# Sequence replacements in a minibinder against a rice protein

The target is putative cysteine proteinase inhibitor 7 from Oryza sativa subsp. japonica.

Target sequence: ATVGSWEPVDINDPHVQELGRWAVAEEDRGVAAGGLTFERVTDGEKQVVAGVNYRLTLEASSSGAKDGRYEAVVYEQDPRSNARKLVSFEPIH

Starting binder: SSLSPEEKAFDKWFEKNEEGIKKFNEAVEEYDKLLKSGKASKQEYIDYLEDQLEKSDFLKWSEENIEELIEEIKAQ

Folding the sequences together gives this model.
Amino acid sequence: ATVGSWEPVDINDPHVQELGRWAVAEEDRGVAAGGLTFERVTDGEKQVVAGVNYRLTLEASSSGAKDGRYEAVVYEQDPRSNARKLVSFEPIH
Amino acid sequence: SSLSPEEKAFDKWFEKNEEGIKKFNEAVEEYDKLLKSGKASKQEYIDYLEDQLEKSDFLKWSEENIEELIEEIKAQ
């Protein structure tokens, strides 16, 4: 079943890339110059149940450093509004 | 912070309901596994979902999704 299961995201979906960009910006909020710069979402899953949970693998760079890989977990109540929360943002090794 | 009134209301709602949403979503994920392994019946899962819709105010934003899930379970 697609509803309630974790399903792969389409990384070419502009909304998926926008969520990744938003997640980096949200994590970087309040950070002085030299914070993270979003590059791309490279993979992810979503779970459509009580809202939509996204688990996104993304690349972002810091000033003067190689791209890092991160997992962002985002809850989105309604994609037609800005009702979303960054649940976690963690480096991946 | 320059959050709009709508954003502030959502933040408060999310803070209140975050654990409930997480637990519900985890339960749905677990029931899917239990159905596939034969350790739970379709009716047990449907009963759980219907009970949660009745008791959990935070699920009213997801009612359509959950009713769709119930129909998918019945169609098996």

All structures and binding outcomes here come from computed models of the complex, and none is measured.

Round 1. Q: With glutamate in place of Lys23, glycine in place of Ser62 and alanine in place of Glu68, is the binder predicted to bind less or more avidly than its parent, the starting design? A: About equally avidly, so the parent stays. The replacements reverse a charge in helix 1 and remove a hydroxyl and a charge from helix 3. Neither design has a reliable placement on the target, so there are no contacts to compare.

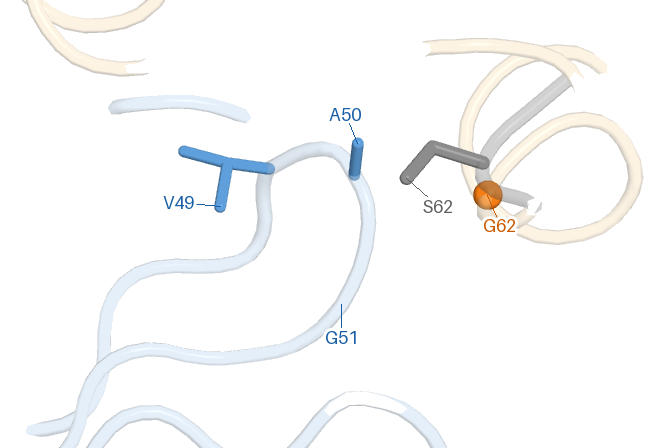
Glycine in place of Ser62, with target Val49, Ala50 and Gly51; close-ups show the old side chain in gray, the new in orange and target residues in blue. Only one of the repeated predictions is pictured each time, with dashes for its possible hydrogen bonds; only those that persist from model to model count as bonds in the text.

Round 2. Q: Are glutamine in place of Asn25, tryptophan in place of Val28 and valine in place of Ser62 tolerated without loss of affinity? A: No, predicted affinity falls, and the set is dropped. Two side chains in the binder's helix 1 grow, and a small polar one in helix 3 becomes branched and nonpolar. The binding geometry is uncertain before and after, and no single replacement can be blamed.

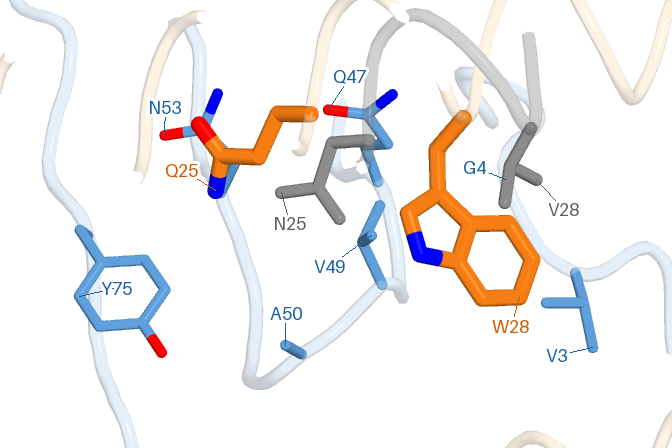
Glutamine in place of Asn25 and tryptophan in place of Val28, with target residues including Gly4, Gln47, Val49 and Ala50.

Round 3. Q: Would tyrosine in place of Phe10 and isoleucine in place of Val28 tighten or loosen the grip on the target? A: Loosen it, the models suggest, so the parent stands. These are modest additions to helix 1, a hydroxyl on a ring and an extra carbon on a branched chain. Without a trustworthy model of either complex, the loss goes unexplained.

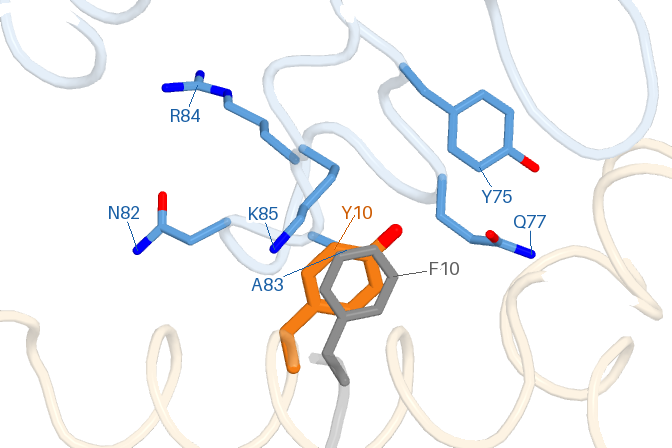
Tyrosine in place of Phe10, with target residues including Tyr75, Gln77, Arg84 and Lys85.

Round 4. Q: Do histidine in place of Trp61 and threonine in place of Ser62 reduce the binder's affinity? A: Yes, computed affinity seems to decrease, and neither is kept. Helix 3 receives a smaller, more polar ring beside a newly branched side chain. The binder still has no settled position, so contacts cannot tell us which change matters.

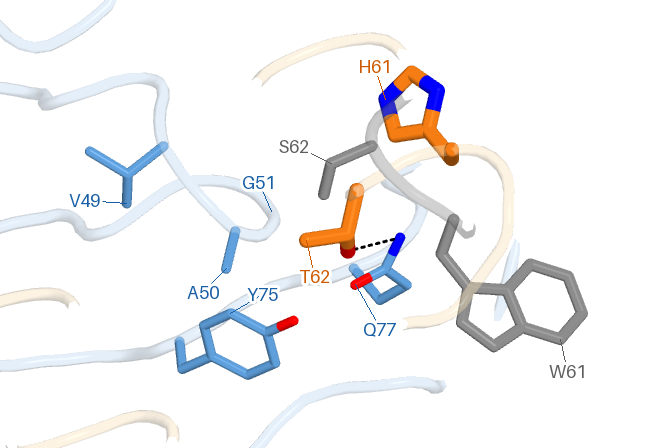
Histidine in place of Trp61 and threonine in place of Ser62, with target Val49, Ala50, Gly51, Tyr75 and Gln77.

Round 5. Q: Is this binder improved by methionine in place of Glu68? A: It appears not; predicted binding hardly changes, and the parent remains. Trading a negative charge in helix 3 for a flexible nonpolar chain leaves the docking as uncertain as before.

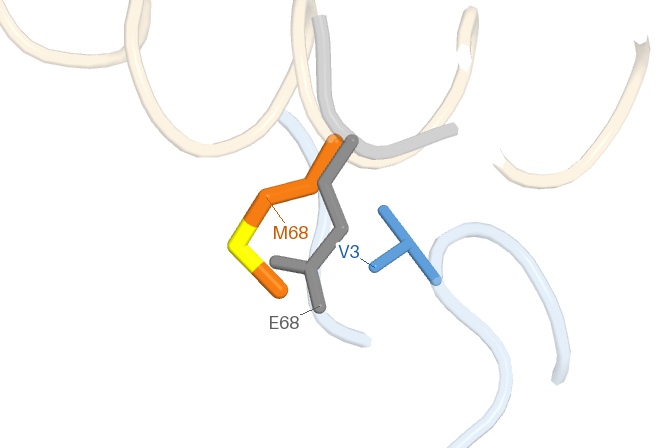
Methionine in place of Glu68, with target Val3.

Round 6. Q: With lysine in place of both Asp32 and Glu63, does the binder hold the target less or more avidly? A: Slightly more avidly, by prediction, and this becomes the parent. A credible binding arrangement now emerges. In it, Lys32 of helix 1 hydrogen bonds to target Ser5, while Lys63 of helix 3 has no lasting contact. Lysine's length may let it reach a partner that aspartate cannot, but the two charge reversals arrive together and share the credit.

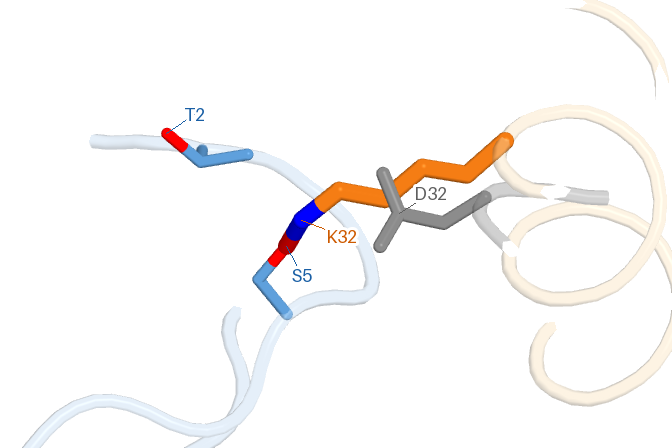
Lysine in place of Asp32, with target Thr2 and Ser5.

Round 7. Q: Is tyrosine in place of Trp61 tolerated without loss of affinity? A: Probably not; modelled affinity appears to drop, and the parent is retained. The binder's Trp61 rests against target Gly51, Val52, Asp78 and Pro79, whereas the tyrosine variant can no longer be placed reliably. In this parent, the broad indole ring may help hold helix 3 against that patch.

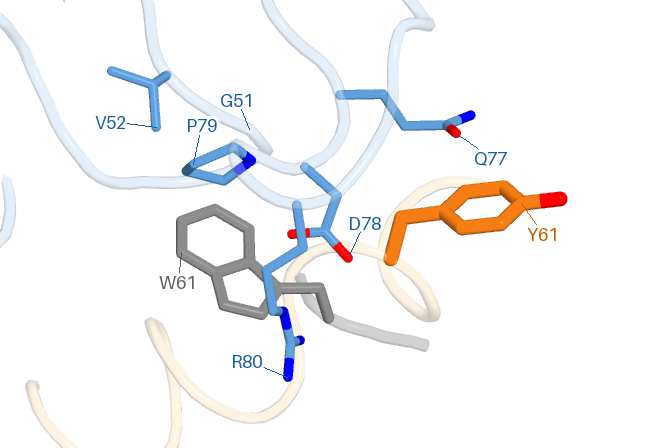
Tyrosine in place of Trp61, with target residues including Gly51, Val52, Asp78 and Pro79.

Round 8. Q: Would serine in place of Glu18 tighten or loosen the grip? A: Likely neither, according to the prediction, and the parent stays. Neither side chain at this helix 1 position steadily engages the target. Elsewhere, binder Val28, Glu29 and Glu72 gain packing against target Gly4, Trp6 and Ala1, respectively, a reminder that added contacts need not make a better design.

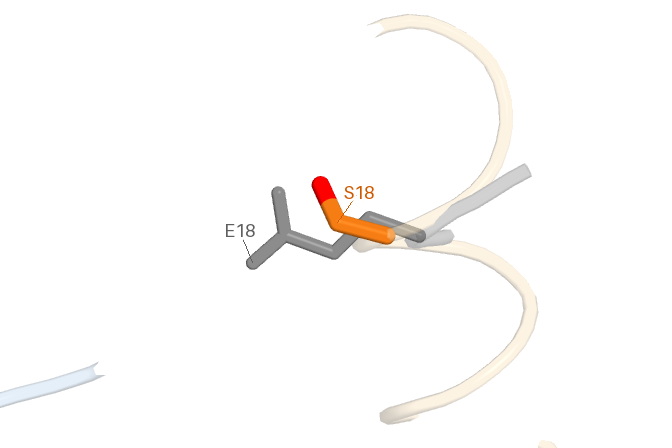
Serine in place of Glu18, with no target residue near enough to draw.

Round 9. Q: Do alanine in place of Lys12, glutamine in place of Ser56 and tyrosine in place of Trp61 reduce affinity? A: No, predicted affinity seems steady, though the set is not adopted. Binder positions 12, in helix 1, and 56, in a loop, have no stable target contact before or after. Tyr61 covers the same target residues as the tryptophan, so the indole is not essential for that packing. Binder Ile21 now packs against target Ala50, and binder Asn25 and Lys32 gain hydrogen bonds to the target backbone at Ala50 and Gly4, respectively. Meanwhile, binder Phe10 loses its packing with target Tyr75 and Arg84. These gains and losses may cancel.

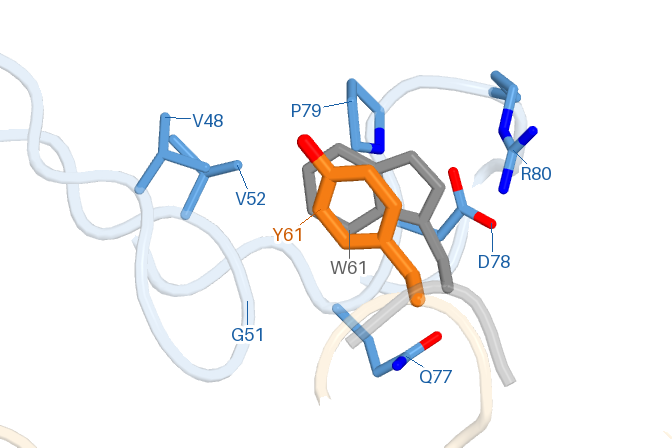
Tyrosine in place of Trp61, with target residues including Val48, Gly51, Val52, Asp78 and Pro79.

Round 10. Q: Is this binder improved by alanine in place of Lys12, valine in place of Tyr45 and tyrosine in place of Trp61? A: It appears so; computed binding improves, and all three are carried forward. Positions 12 and 45, the latter in helix 2, stay out of steady contact. The ring at 61 leaves the tryptophan's patch and lies against target Gln77. Binder Asn25 gains a hydrogen bond to the backbone of target Ala50, and binder Lys32 bonds to the backbone of target Val3 while leaning on Gly4 beside it. In exchange, binder Asp11 loses a salt bridge with target Lys85, and binder Phe58 and Leu59 part from target Ala50 and Gln77. This variant differs from the previous one only at 45 and 56, suggesting that residues outside the interface influence how the helices sit.

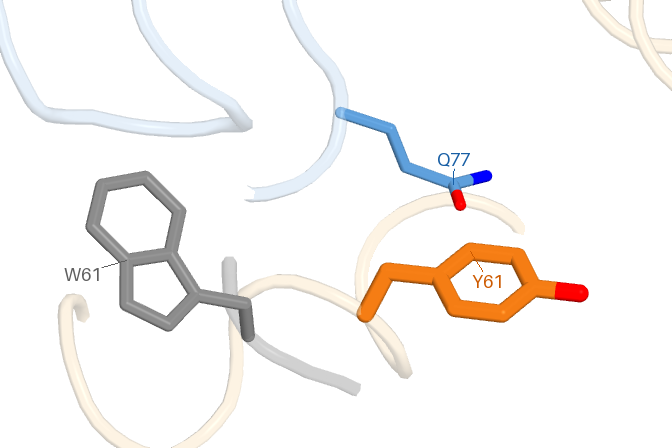
Tyrosine in place of Trp61, with target Gln77 and the old binder superimposed on the new arrangement.

Round 11. Q: With tyrosine in place of Glu18, valine in place of Glu29 and glutamine in place of Lys32, is binding less or more avid? A: About equally avid in the models, so the parent continues. Binder Tyr18 packs against target Tyr75 and Val87, where glutamate only grazes Val87. Binder Val29 gives up hydrogen bonds to target Trp6 and Gln47 and merely brushes that surface. Binder Gln32 keeps the bonds to target Ser5 and the Val3 backbone, though not the packing against Gly4. The salt bridge from binder Asp11 returns, and binder Ile21 and Asn25 settle against target Ala50 and Gln47. These gains plausibly offset the lost hydrogen bonds.

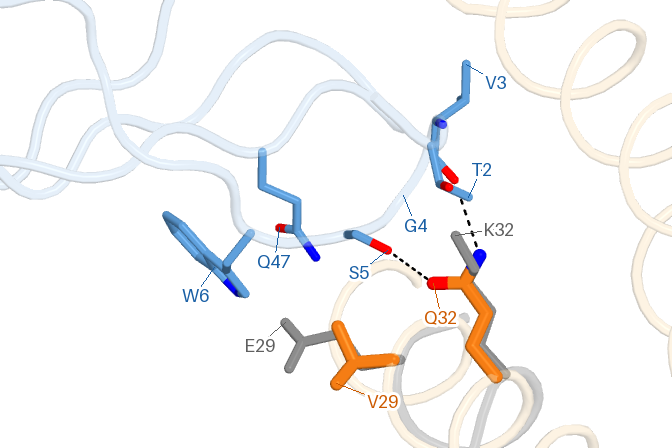
Valine in place of Glu29 and glutamine in place of Lys32, with target Thr2 through Trp6 and Gln47.

Round 12. Q: Is alanine in place of Glu71 tolerated without loss of affinity? A: Yes, and predicted affinity even improves, making this the parent. Neither residue at 71 has a steady target partner, but along the same helix, Leu59 and Ile66 gain nonpolar contacts with target Ala50 and Val49. Alanine favors helical structure and may help seat helix 3, although that is only an inference.

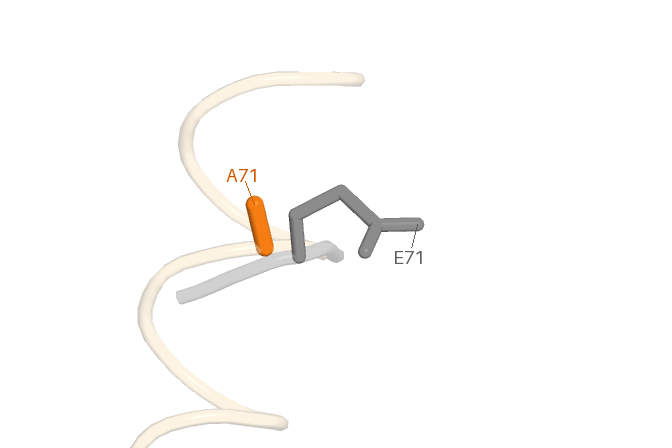
Alanine in place of Glu71, with no target residue within drawing range.

Round 13. Q: Would tryptophan in place of Ser62 tighten or loosen the grip? A: Loosen it greatly, the models predict, so serine stays. Binder Ser62 nestles against target Ala50 and hydrogen bonds to the backbone of target Gly51. With tryptophan, no dependable binding arrangement remains. There is probably little room so close to the target backbone. That reading fits the earlier sets, neutral with glycine and worse with valine or threonine, though those include other replacements and lack reliable structures.

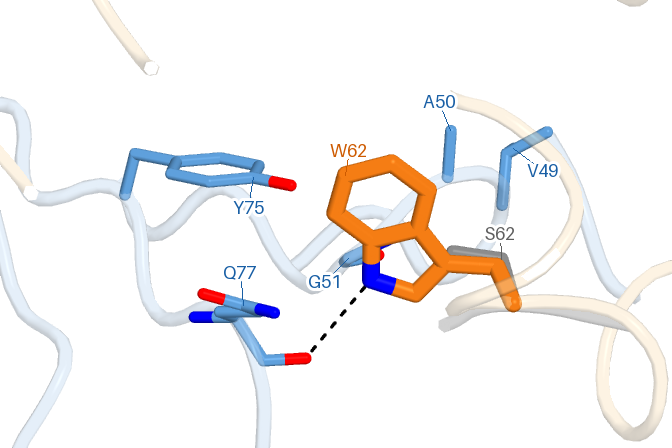
Tryptophan in place of Ser62, with target Val49, Ala50, Gly51, Tyr75 and Gln77.

Round 14. Q: Do serine in place of Glu18 and valine in place of Ala40 reduce the binder's affinity? A: No, computed affinity seems to increase, and both join the parent. Neither position holds a steady target contact before or after, but binder Phe58 regains its packing against target Ala50. Serine alone is neutral in round 8, which makes the loop replacement at 40 a tempting explanation. The parent has changed since then, however, so the credit stays with the pair.

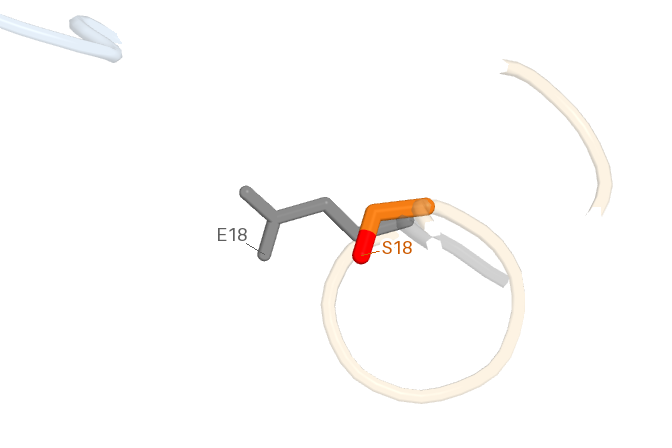
Serine in place of Glu18, with no target residue close enough to appear.

Round 15. Q: Is this binder improved by tyrosine in place of Ser2? A: It appears not; expected binding is much the same, and serine is kept. In the binder's opening loop, Ser2 only skims target Arg29, and the larger tyrosine finds no lasting partner. Binder Glu29 gains packing against target Gln47, while binder Phe10 and Asn65 lose theirs against target Lys85 and Val48, with no evident net effect.

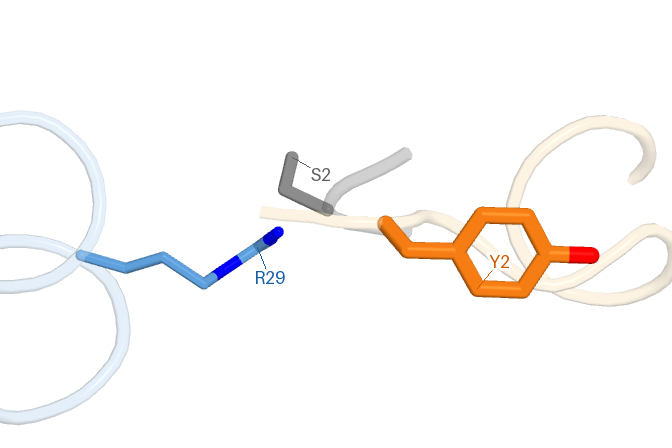
Tyrosine in place of Ser2, with target Arg29.

Round 16. Q: With glutamine in place of Ser56, does the variant bind less or more avidly than the parent? A: Probably less avidly, by prediction, and it is set aside. This loop position has no steady target contact in either form, yet the interface shifts. Binder Leu59 moves from target Ala50 to Gln77, and binder Tyr61 picks up target Gly51 and Val52. Binder Trp13 and Ile66 lose their packing against target Gln77 and Val49. The contacts gained in round 12 thus disappear, which may account for the likely decline.

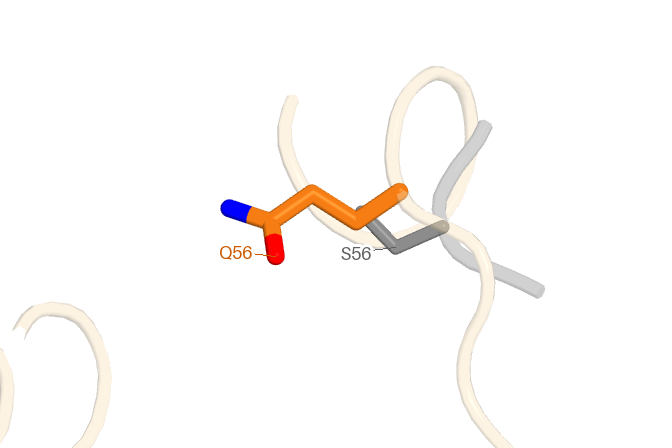
Glutamine in place of Ser56, with no target residue near enough to show.

The best design overall comes from round 14: SSLSPEEKAFDAWFEKNSEGIKKFNEAVEEYKKLLKSGKVSKQEVIDYLEDQLEKSDFLKYSKENIEELIAEIKAQ

It carries alanine in place of Lys12 and Glu71, serine in place of Glu18, lysine in place of Asp32 and Glu63, valine in place of Ala40 and Tyr45, and tyrosine in place of Trp61. Its predicted binding is far better than that of the starting design, with moderate confidence in the modelled interface.

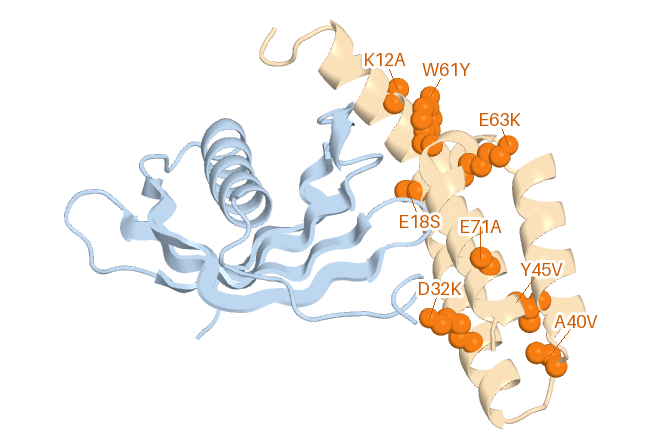
The whole final complex, with the target pale blue, the binder pale orange and side chains that differ from the start as orange spheres.

What, then, does this target want from a binder? The predictions favor nonpolar cover for target Val49 and Ala50, supplied by binder Phe24, Val28, Phe58, Leu59 and Ile66. Compact polar side chains complete that patch: binder Asn25, Ser62 and Asn65 hydrogen bond to the target backbone at Ala50, Gly51 and Val49, respectively. Around target Tyr75 and Gln77, the models favor aromatic and other hydrophobic residues, namely binder Phe10, Trp13, Phe14, Ile21 and Tyr61, although tyrosine's merit at 61 depends on the accompanying replacements.

In the modelled complex, acidic residues at binder positions 11 and 64 pair with target Lys85 and Arg80, and binder Glu29 bonds to target Gln47. The target's N-terminal stretch takes a long hydrogen bond donor at binder position 32, where lysine and glutamine both serve, along with packing from binder Glu68, Leu69 and Glu72. Many of these positions are never varied, so their roles rest on the predicted structure alone.

The predictions argue most strongly against bulk at binder position 62, and more tentatively against glutamine at 56. They favor keeping alanine at 71, and judging any replacement outside the interface by whether the helices stay seated on target Val49 and Ala50.